Designing a helical minibinder against a Frigoribacterium excisionase family protein

The binder covered a surface with a polar side, formed by loops rich in arginine and lysine, and a more apolar side, formed by a helical stretch and the tail near the C-terminus. The target was an excisionase family DNA binding protein from an unclassified Frigoribacterium, or possibly one domain of it. All structures and binding effects described here, however plausible, were computed and never measured.

Target sequence: MSAETLPARMTVKQVAAEFGKHPDTVRKACESGELFATQRIKGGRWSIRPDSVDHWLDGTPDPAREAHQRFAATV

Starting binder: SDEEEFEEILRAFKKALRIAKEAGIKSENLIQLIYYIMSTVIDYKMGSPEERKKILKELKELVDELEEKLEEALAQ

Backbone model:
């Protein structure tokens, strides 16, 4: 099974396993904002989109982050 | 249908946001939950049909939680 069948939402552990990164690297990227991710509660589990990981690794703008910002501006 | 349920949940979410904003609610936990729900709405819109069904169930639970927390905050 390949990356194209990944779930819409991944944990730090899942991202680390699927993308060949150390969990600490993934977690630090979420915390710094380098990798777009959200938490249900402060200090809790990170929820990460697979396509956001691609953008993080490529260093390209993340459409999901932009969509989130646009939604927040309309409410 | 799932689309009708999504629209109902989205309306409930937006109503809760308006109430929180008008009441001047500044709870960090509430704000965090609101941003998480926004992200979840986006995930629903971008998800496959299979993923949407699972996300819709979670979205209902999150909005229910938001309404409960908002009610608690207003009672203080």
């Amino acid at each position: 099974m390949s990356a194209e069948t990944l779930p819409a939402r991944m944990t730090v552990k899942q991202v680390a396993a699927e993308f060949g990164k150390h969990p600490d690297t993934v977690r630090k990227a979420c915390e710094s904002g380098e990798l777009f991710a959200t938490q249900r509660i402060k200090g809790g589990r990170w929820s990460i989109r697979p396509d956001s990981v691609d953008h993080w690794l490529d260093g390209t703008p993340d459409p999901a982050r932009e969509a989130h910002q646009r939604f927040a501006a309309t409410v | 249908s799932d689309e009708e349920e999504f629209e109902e949940i989205l309306r409930a979410f937006k109503k809760a946001l308006r109430i929180a904003k008008e009441a001047g609610i500044k709870s960090e936990n509430l704000i965090q939950l609101i941003y998480y729900i926004m992200s979840t709405v986006i995930d629903y819109k971008m998800g496959s049909p299979e993923e949407r069904k699972k996300i819709l169930k979670e979205l209902k639970e999150l909005v229910d939680e938001l309404e409960e927390k908002l009610e608690e905050a207003l009672a203080q």

The 76-residue binder laid its second helix across this surface, with the first helix reaching target Phe71 and Val75 and the third reaching target Arg9 and Arg40. The starting design served as the initial lead.

1. Thr40→Asp and Asp43→Gln both changed the second helix. Thr40 had grazed target Arg9, while Asp43 formed salt bridges with target Arg9 and Arg49. The pair was predicted to be damaging. No reliable complex emerged, so I could only suspect that the new carboxylate was a poor substitute for the one between the arginines.

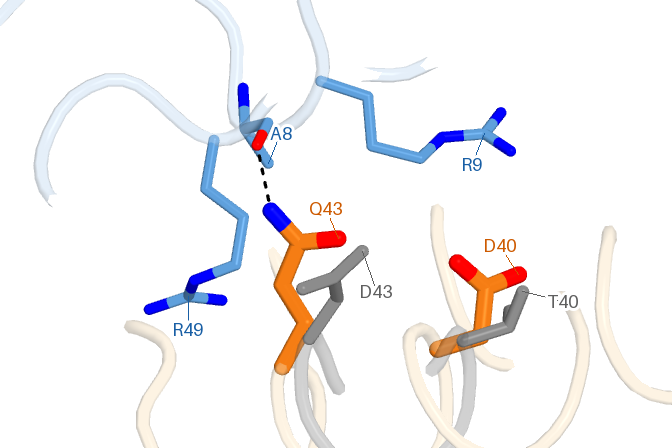
Binder Thr40→Asp and Asp43→Gln near target Ala8, Arg9 and Arg49, with old side chains gray, new ones orange and target residues blue. In every panel, a dashed line is a polar contact in that particular model; some don't hold up in repeat predictions, and the text doesn't count them.

2. Val41→Leu enlarged a side chain resting on target Phe71, and Glu58→Gln neutralized a salt-bridge partner of target Arg9. This mutant was predicted to be damaging, and its placement was uncertain. Crowding or the lost charge could have been responsible.

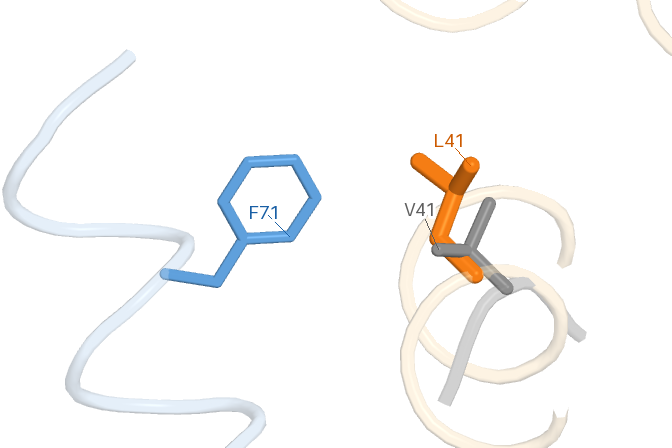
Binder Val41→Leu beside target Phe71.

3. Met38→Phe came with Met46→Ala. Met38 had lain against target His68, Phe71 and Ala72, and Met46 against target Arg49. The prediction was that these edits were damaging. Phe38 no longer reached Ala72, Ala46 made no lasting contact, and binder Glu51 left target Ala8, suggesting looser packing overall.

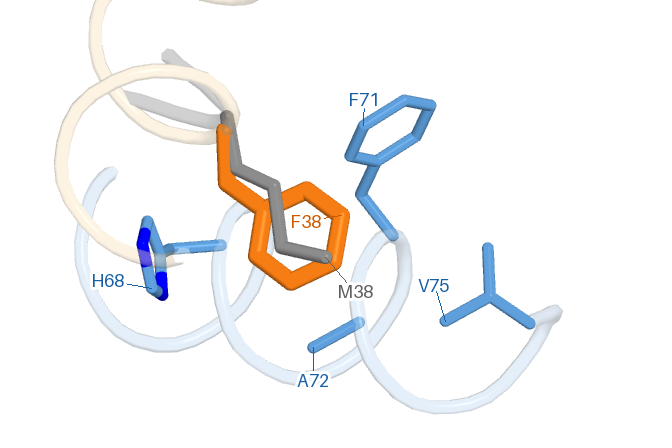
Binder Met38→Phe among target His68, Phe71, Ala72 and Val75.

4. Gln32→Lys and Tyr36→Phe faced the loops. Gln32 had hydrogen-bonded to the backbone of target Gln39 and touched Ile41 and Lys42; Tyr36 had hydrogen-bonded to target Arg9 and covered Thr38, Gln39 and Arg40. Predicted to be advantageous, this mutant became the current lead. Lys32 bonded to Gln39, Phe36 added target Ser47, and binder Asn29 engaged Ile41 and the Lys42 backbone. Arg9 lost its bonds to binder residues 36 and 58 but gained one to binder Ser39. The helix seemed better seated on the loop.

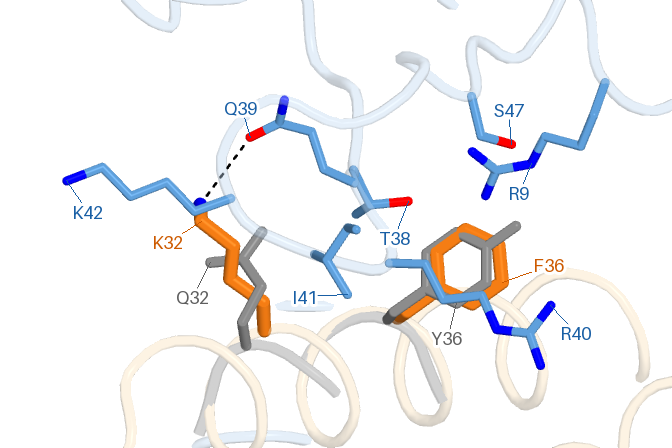
Binder Gln32→Lys and Tyr36→Phe with target Arg9, Thr38 through Lys42, and Ser47.

5. Ile42→Pro replaced a residue that, in the current lead, touched target Ala67, His68 and Phe71. On its own it was predicted to be severely damaging, and no dependable pose remained. Proline lacks a backbone amide hydrogen and probably distorted the main binding helix.

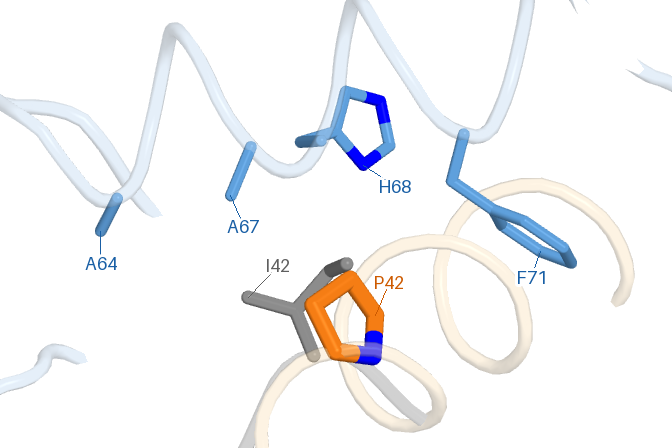
Binder Ile42→Pro near target Ala64, Ala67, His68 and Phe71.

6. Glu28→Lys reversed a charge paired with target Lys42, while Met38→Leu branched a side chain touching target His68, Phe71, Ala72 and Val75. Together they were predicted to be highly damaging. Without a credible complex, I could not separate repulsion between lysines from a poor fit of leucine.

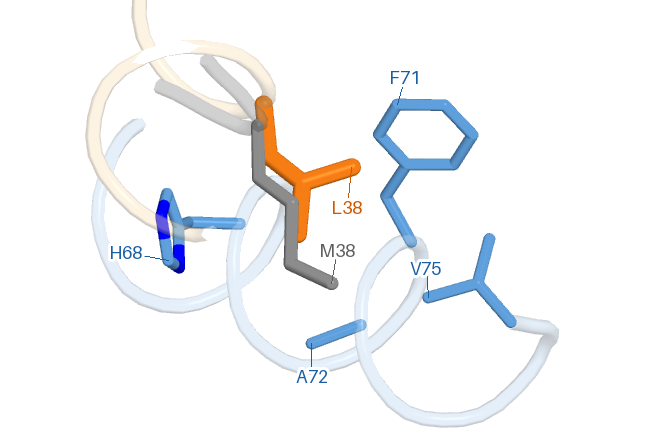
Binder Met38→Leu among target His68, Phe71, Ala72 and Val75.

7. Glu28→Val removed the salt bridge to target Lys42, and Ile42→Val shortened the residue on target Ala67, His68 and Phe71. The combination was predicted to be advantageous and was carried forward. Val28 still leaned on Lys42, while Val42 kept Ala67 and His68 but released Phe71. The contacts did not explain the gain, though the salt bridge appeared dispensable.

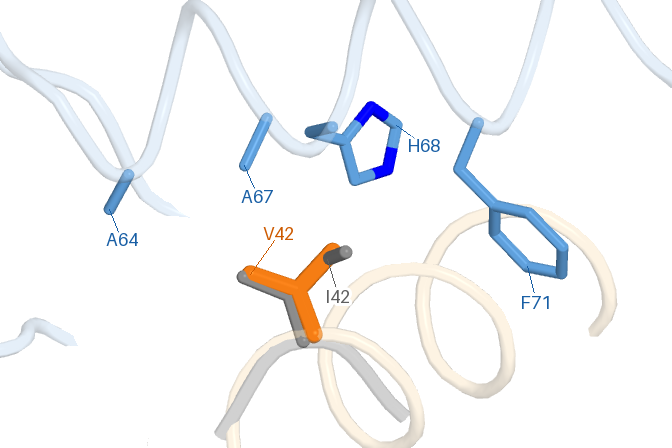
Binder Ile42→Val near target Ala64, Ala67, His68 and Phe71.

8. Met46→Phe put a ring where methionine had spanned target Arg49 and Ala64. The edit was predicted to be damaging. Phe46 touched Pro63 and Ala64 but left Arg49, perhaps because a rigid ring could not follow the arginine as a flexible chain did.

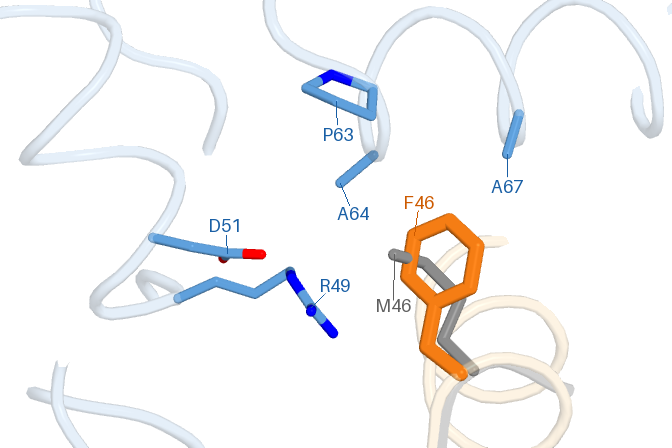
Binder Met46→Phe near target Arg49, Pro63, Ala64 and Ala67.

9. Met38→Tyr changed only the residue lying on target His68, Phe71 and Ala72. Its predicted effect was strongly damaging. Tyr38 kept those neighbors and added Val75, but binder Met46 lost target Ala64. The bulky ring may have shifted the helix at a site better suited to a slender, unbranched chain.

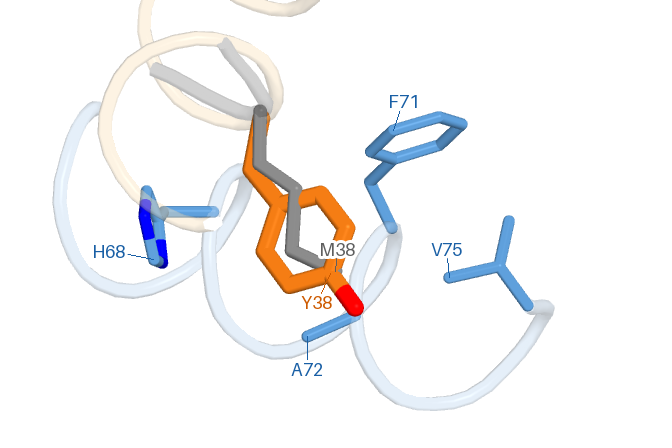
Binder Met38→Tyr among target His68, Phe71, Ala72 and Val75.

10. Asp43→Gln was combined with Met46→Thr. Asp43 had paired with target Arg9 and Arg49, and Met46 had rested on Arg49 and Ala64. Damaging was the predicted verdict. Gln43 hydrogen-bonded to Arg9 and the backbone of target Ala8, and Thr46 only brushed Arg49. Binder Thr40 and the Leu33 backbone gained bonds to target Arg9 and Arg40, respectively, but these apparently could not repay the lost charge pairing and packing.

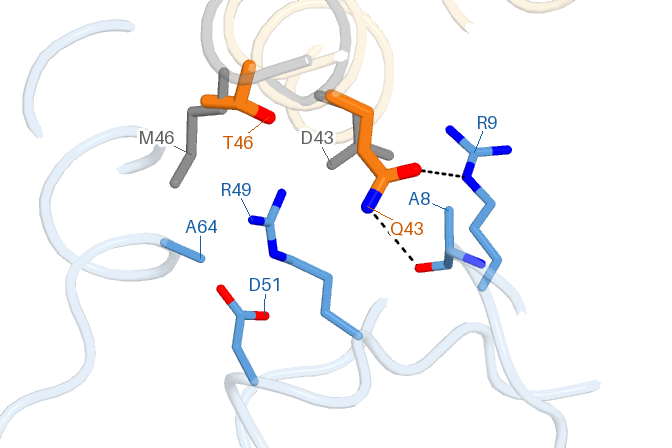
Binder Asp43→Gln and Met46→Thr near target Ala8, Arg9, Arg49 and Ala64.

11. Leu10→Tyr and Leu62→Ala altered the flanking helices, where Leu10 touched target Phe71 and Leu62 touched target Arg40. This mutant was predicted to be very damaging. Tyr10 stayed on Phe71, but Ala62 scarcely reached Arg40. Binder Phe13, Lys14 and Phe36 lost target Phe71, Val75 and Thr38, respectively, suggesting that the disturbance spread through the bundle.

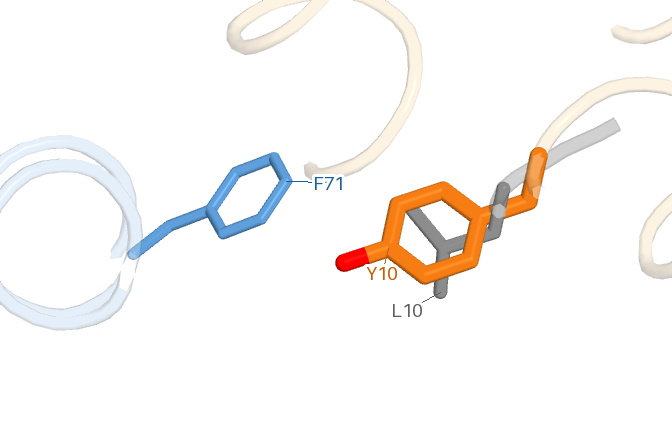
Binder Leu10→Tyr beside target Phe71.

12. Lys32→Gln restored the starting residue where lysine had bonded to target Gln39 and packed along Gln39, Ile41 and Lys42. The reversion was predicted to be damaging. Gln32 returned to the Gln39 backbone, and binder Asn29 lost its hold on Ile41 and Lys42. This isolated a benefit of lysine, whose longer chain probably helped seat its neighbor too.

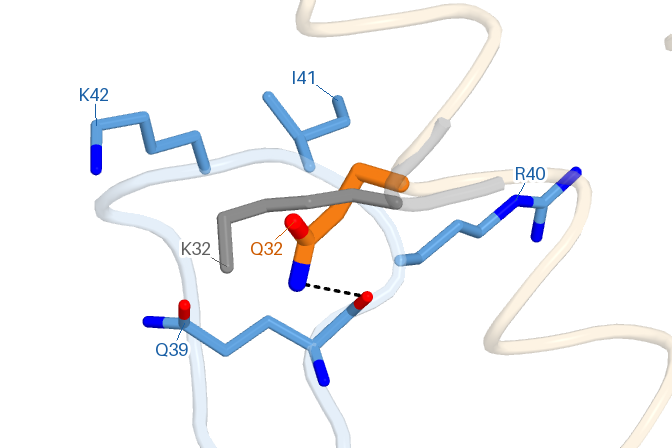
Binder Lys32→Gln against target Gln39, Arg40, Ile41 and Lys42.

13. Met38→Ile and Val42→Lys both faced the target helix, Met38 touching His68, Phe71 and Ala72, and Val42 touching Ala67 and His68. The pair was predicted to be severely damaging, leaving no trustworthy pose. Branching at 38 or a long, charged chain at 42 might each have disrupted this close packing.

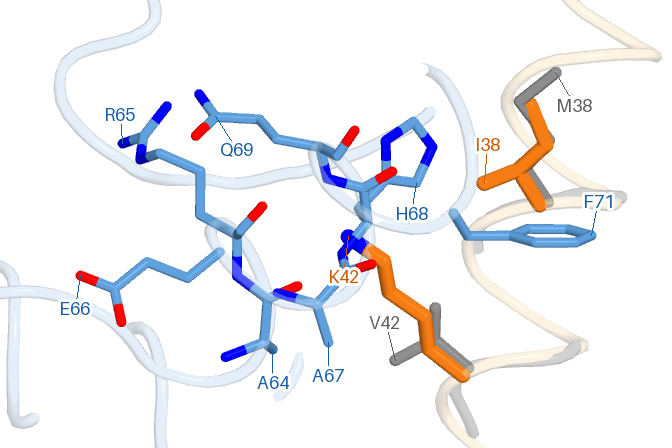
Binder Met38→Ile and Val42→Lys, overlaid on the earlier design's pose, near target Ala64 through Gln69 and Phe71.

14. Met38→Pro removed the side chain on target His68, Phe71 and Ala72, and Glu65→Leu removed a salt bridge to target Arg40. A heavily damaging effect was predicted, with no convincing complex. Proline in mid-helix was the obvious suspect, although the lost charge may have contributed.

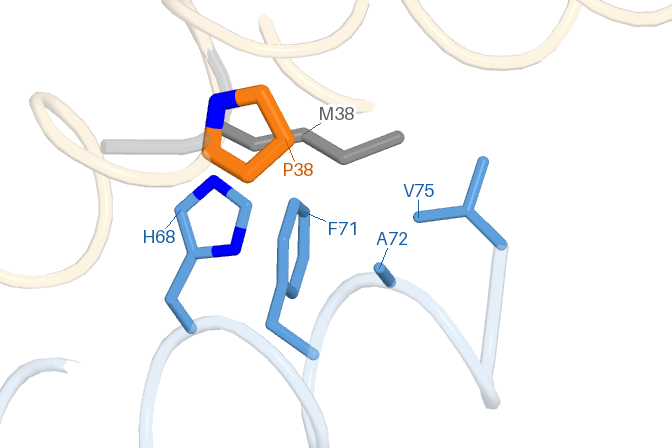
Binder Met38→Pro among target His68, Phe71, Ala72 and Val75.

15. Phe13→Trp and Val41→Leu enlarged residues that both rested on target Phe71. They were predicted to be very damaging. Both kept Phe71, which binder Val42 and Lys45 also reached, and Trp13 added target Val75. However, binder Lys14 and Lys21 let go of Val75, and the backbone hydrogen bond from binder Tyr35 to target His68 disappeared. The extra bulk probably displaced the target's C-terminal segment.

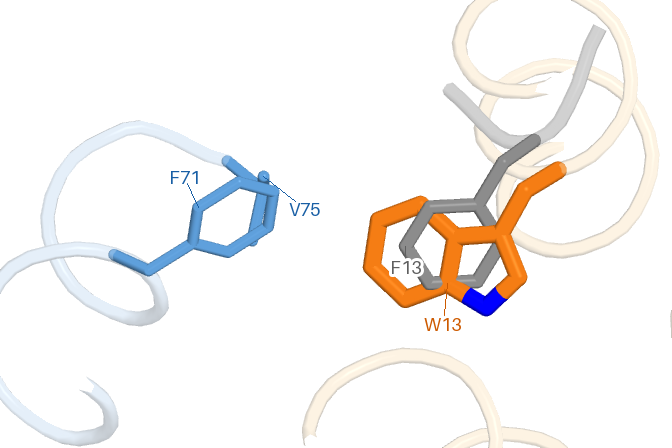
Binder Phe13→Trp near target Phe71 and Val75.

16. Tyr35→Asn replaced a residue that packed on target His68 and hydrogen-bonded to it through the backbone. This edit was predicted to be advantageous, and the mutant became the current lead. Asn35 kept the bond and shed the packing. The ring was evidently unnecessary, but the contacts left the gain unexplained.

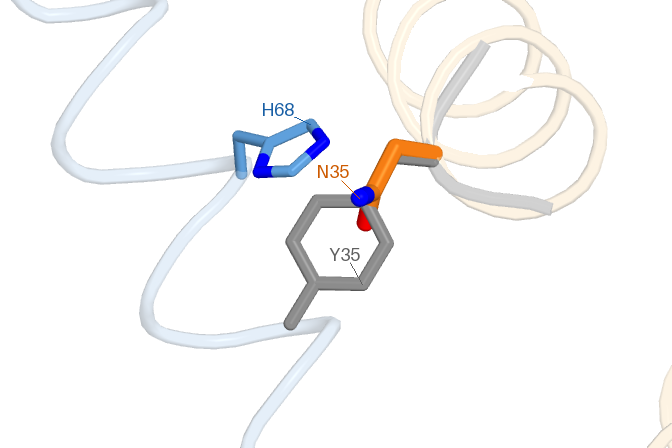
Binder Tyr35→Asn beside target His68.

17. Met46→Phe was paired with Glu51→Gln. Met46 had lain on target Arg49 and Ala64, whereas Glu51 had no steady partner. The mutant was predicted to be damaging. Gln51 made no lasting contact either, and Phe46 again abandoned Arg49, settling on Pro63, Ala64 and Ala67. Since phenylalanine alone had also scored poorly, it was the likelier cause.

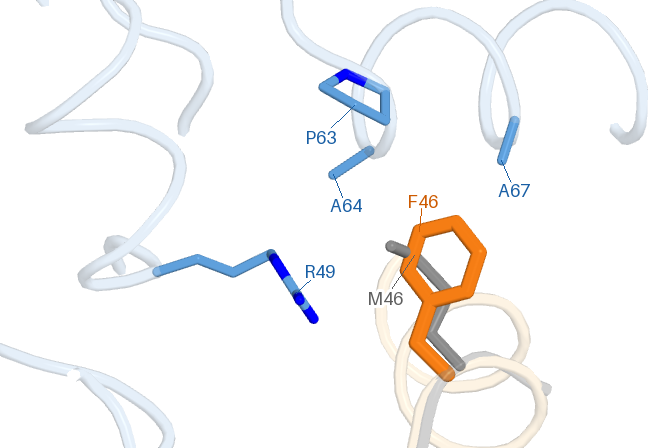
Binder Met46→Phe near target Arg49, Pro63, Ala64 and Ala67.

The best design was mutant 16, carrying Glu28→Val, Gln32→Lys, Tyr35→Asn, Tyr36→Phe and Ile42→Val. It was predicted to be far better than the start, with a confidently modelled interface.

Final binder: SDEEEFEEILRAFKKALRIAKEAGIKSVNLIKLINFIMSTVVDYKMGSPEERKKILKELKELVDELEEKLEEALAQ

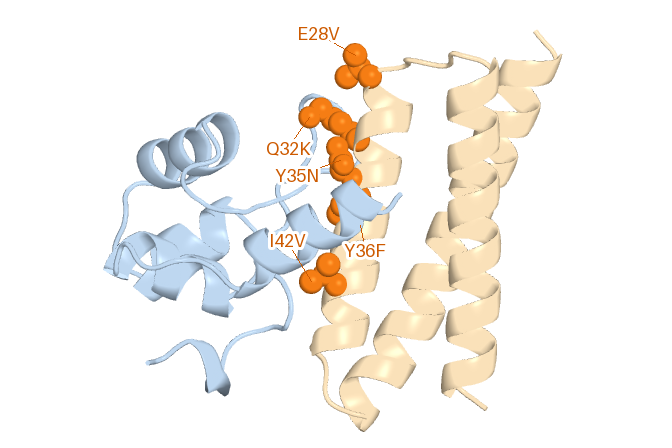
The final complex, with the target pale blue, the binder pale orange and side chains that differ from the start as orange spheres.

The predictions favored an unbroken second helix carrying most of the interface. Against the target's loops, they favored lysine at binder position 32, supported by Asn29, and an acid at 43 between target Arg9 and Arg49. Phe36 and Val28 suited the same side, though each arrived with another edit. Binder Leu62 and Glu65 remained on target Arg40.

Against the target's helical stretch and tail, the predictions favored modest side chains: flexible methionines at binder positions 38 and 46, valines at 41 and 42, and asparagine at 35 with its backbone bond to His68, while Leu10 and Phe13 covered Phe71. They disfavored proline in the binding helix and aromatic rings at 38 or 46. From paired edits only, they also argued against neutralizing Asp43, placing lysine at 28 or 42, and adding bulk around target Phe71.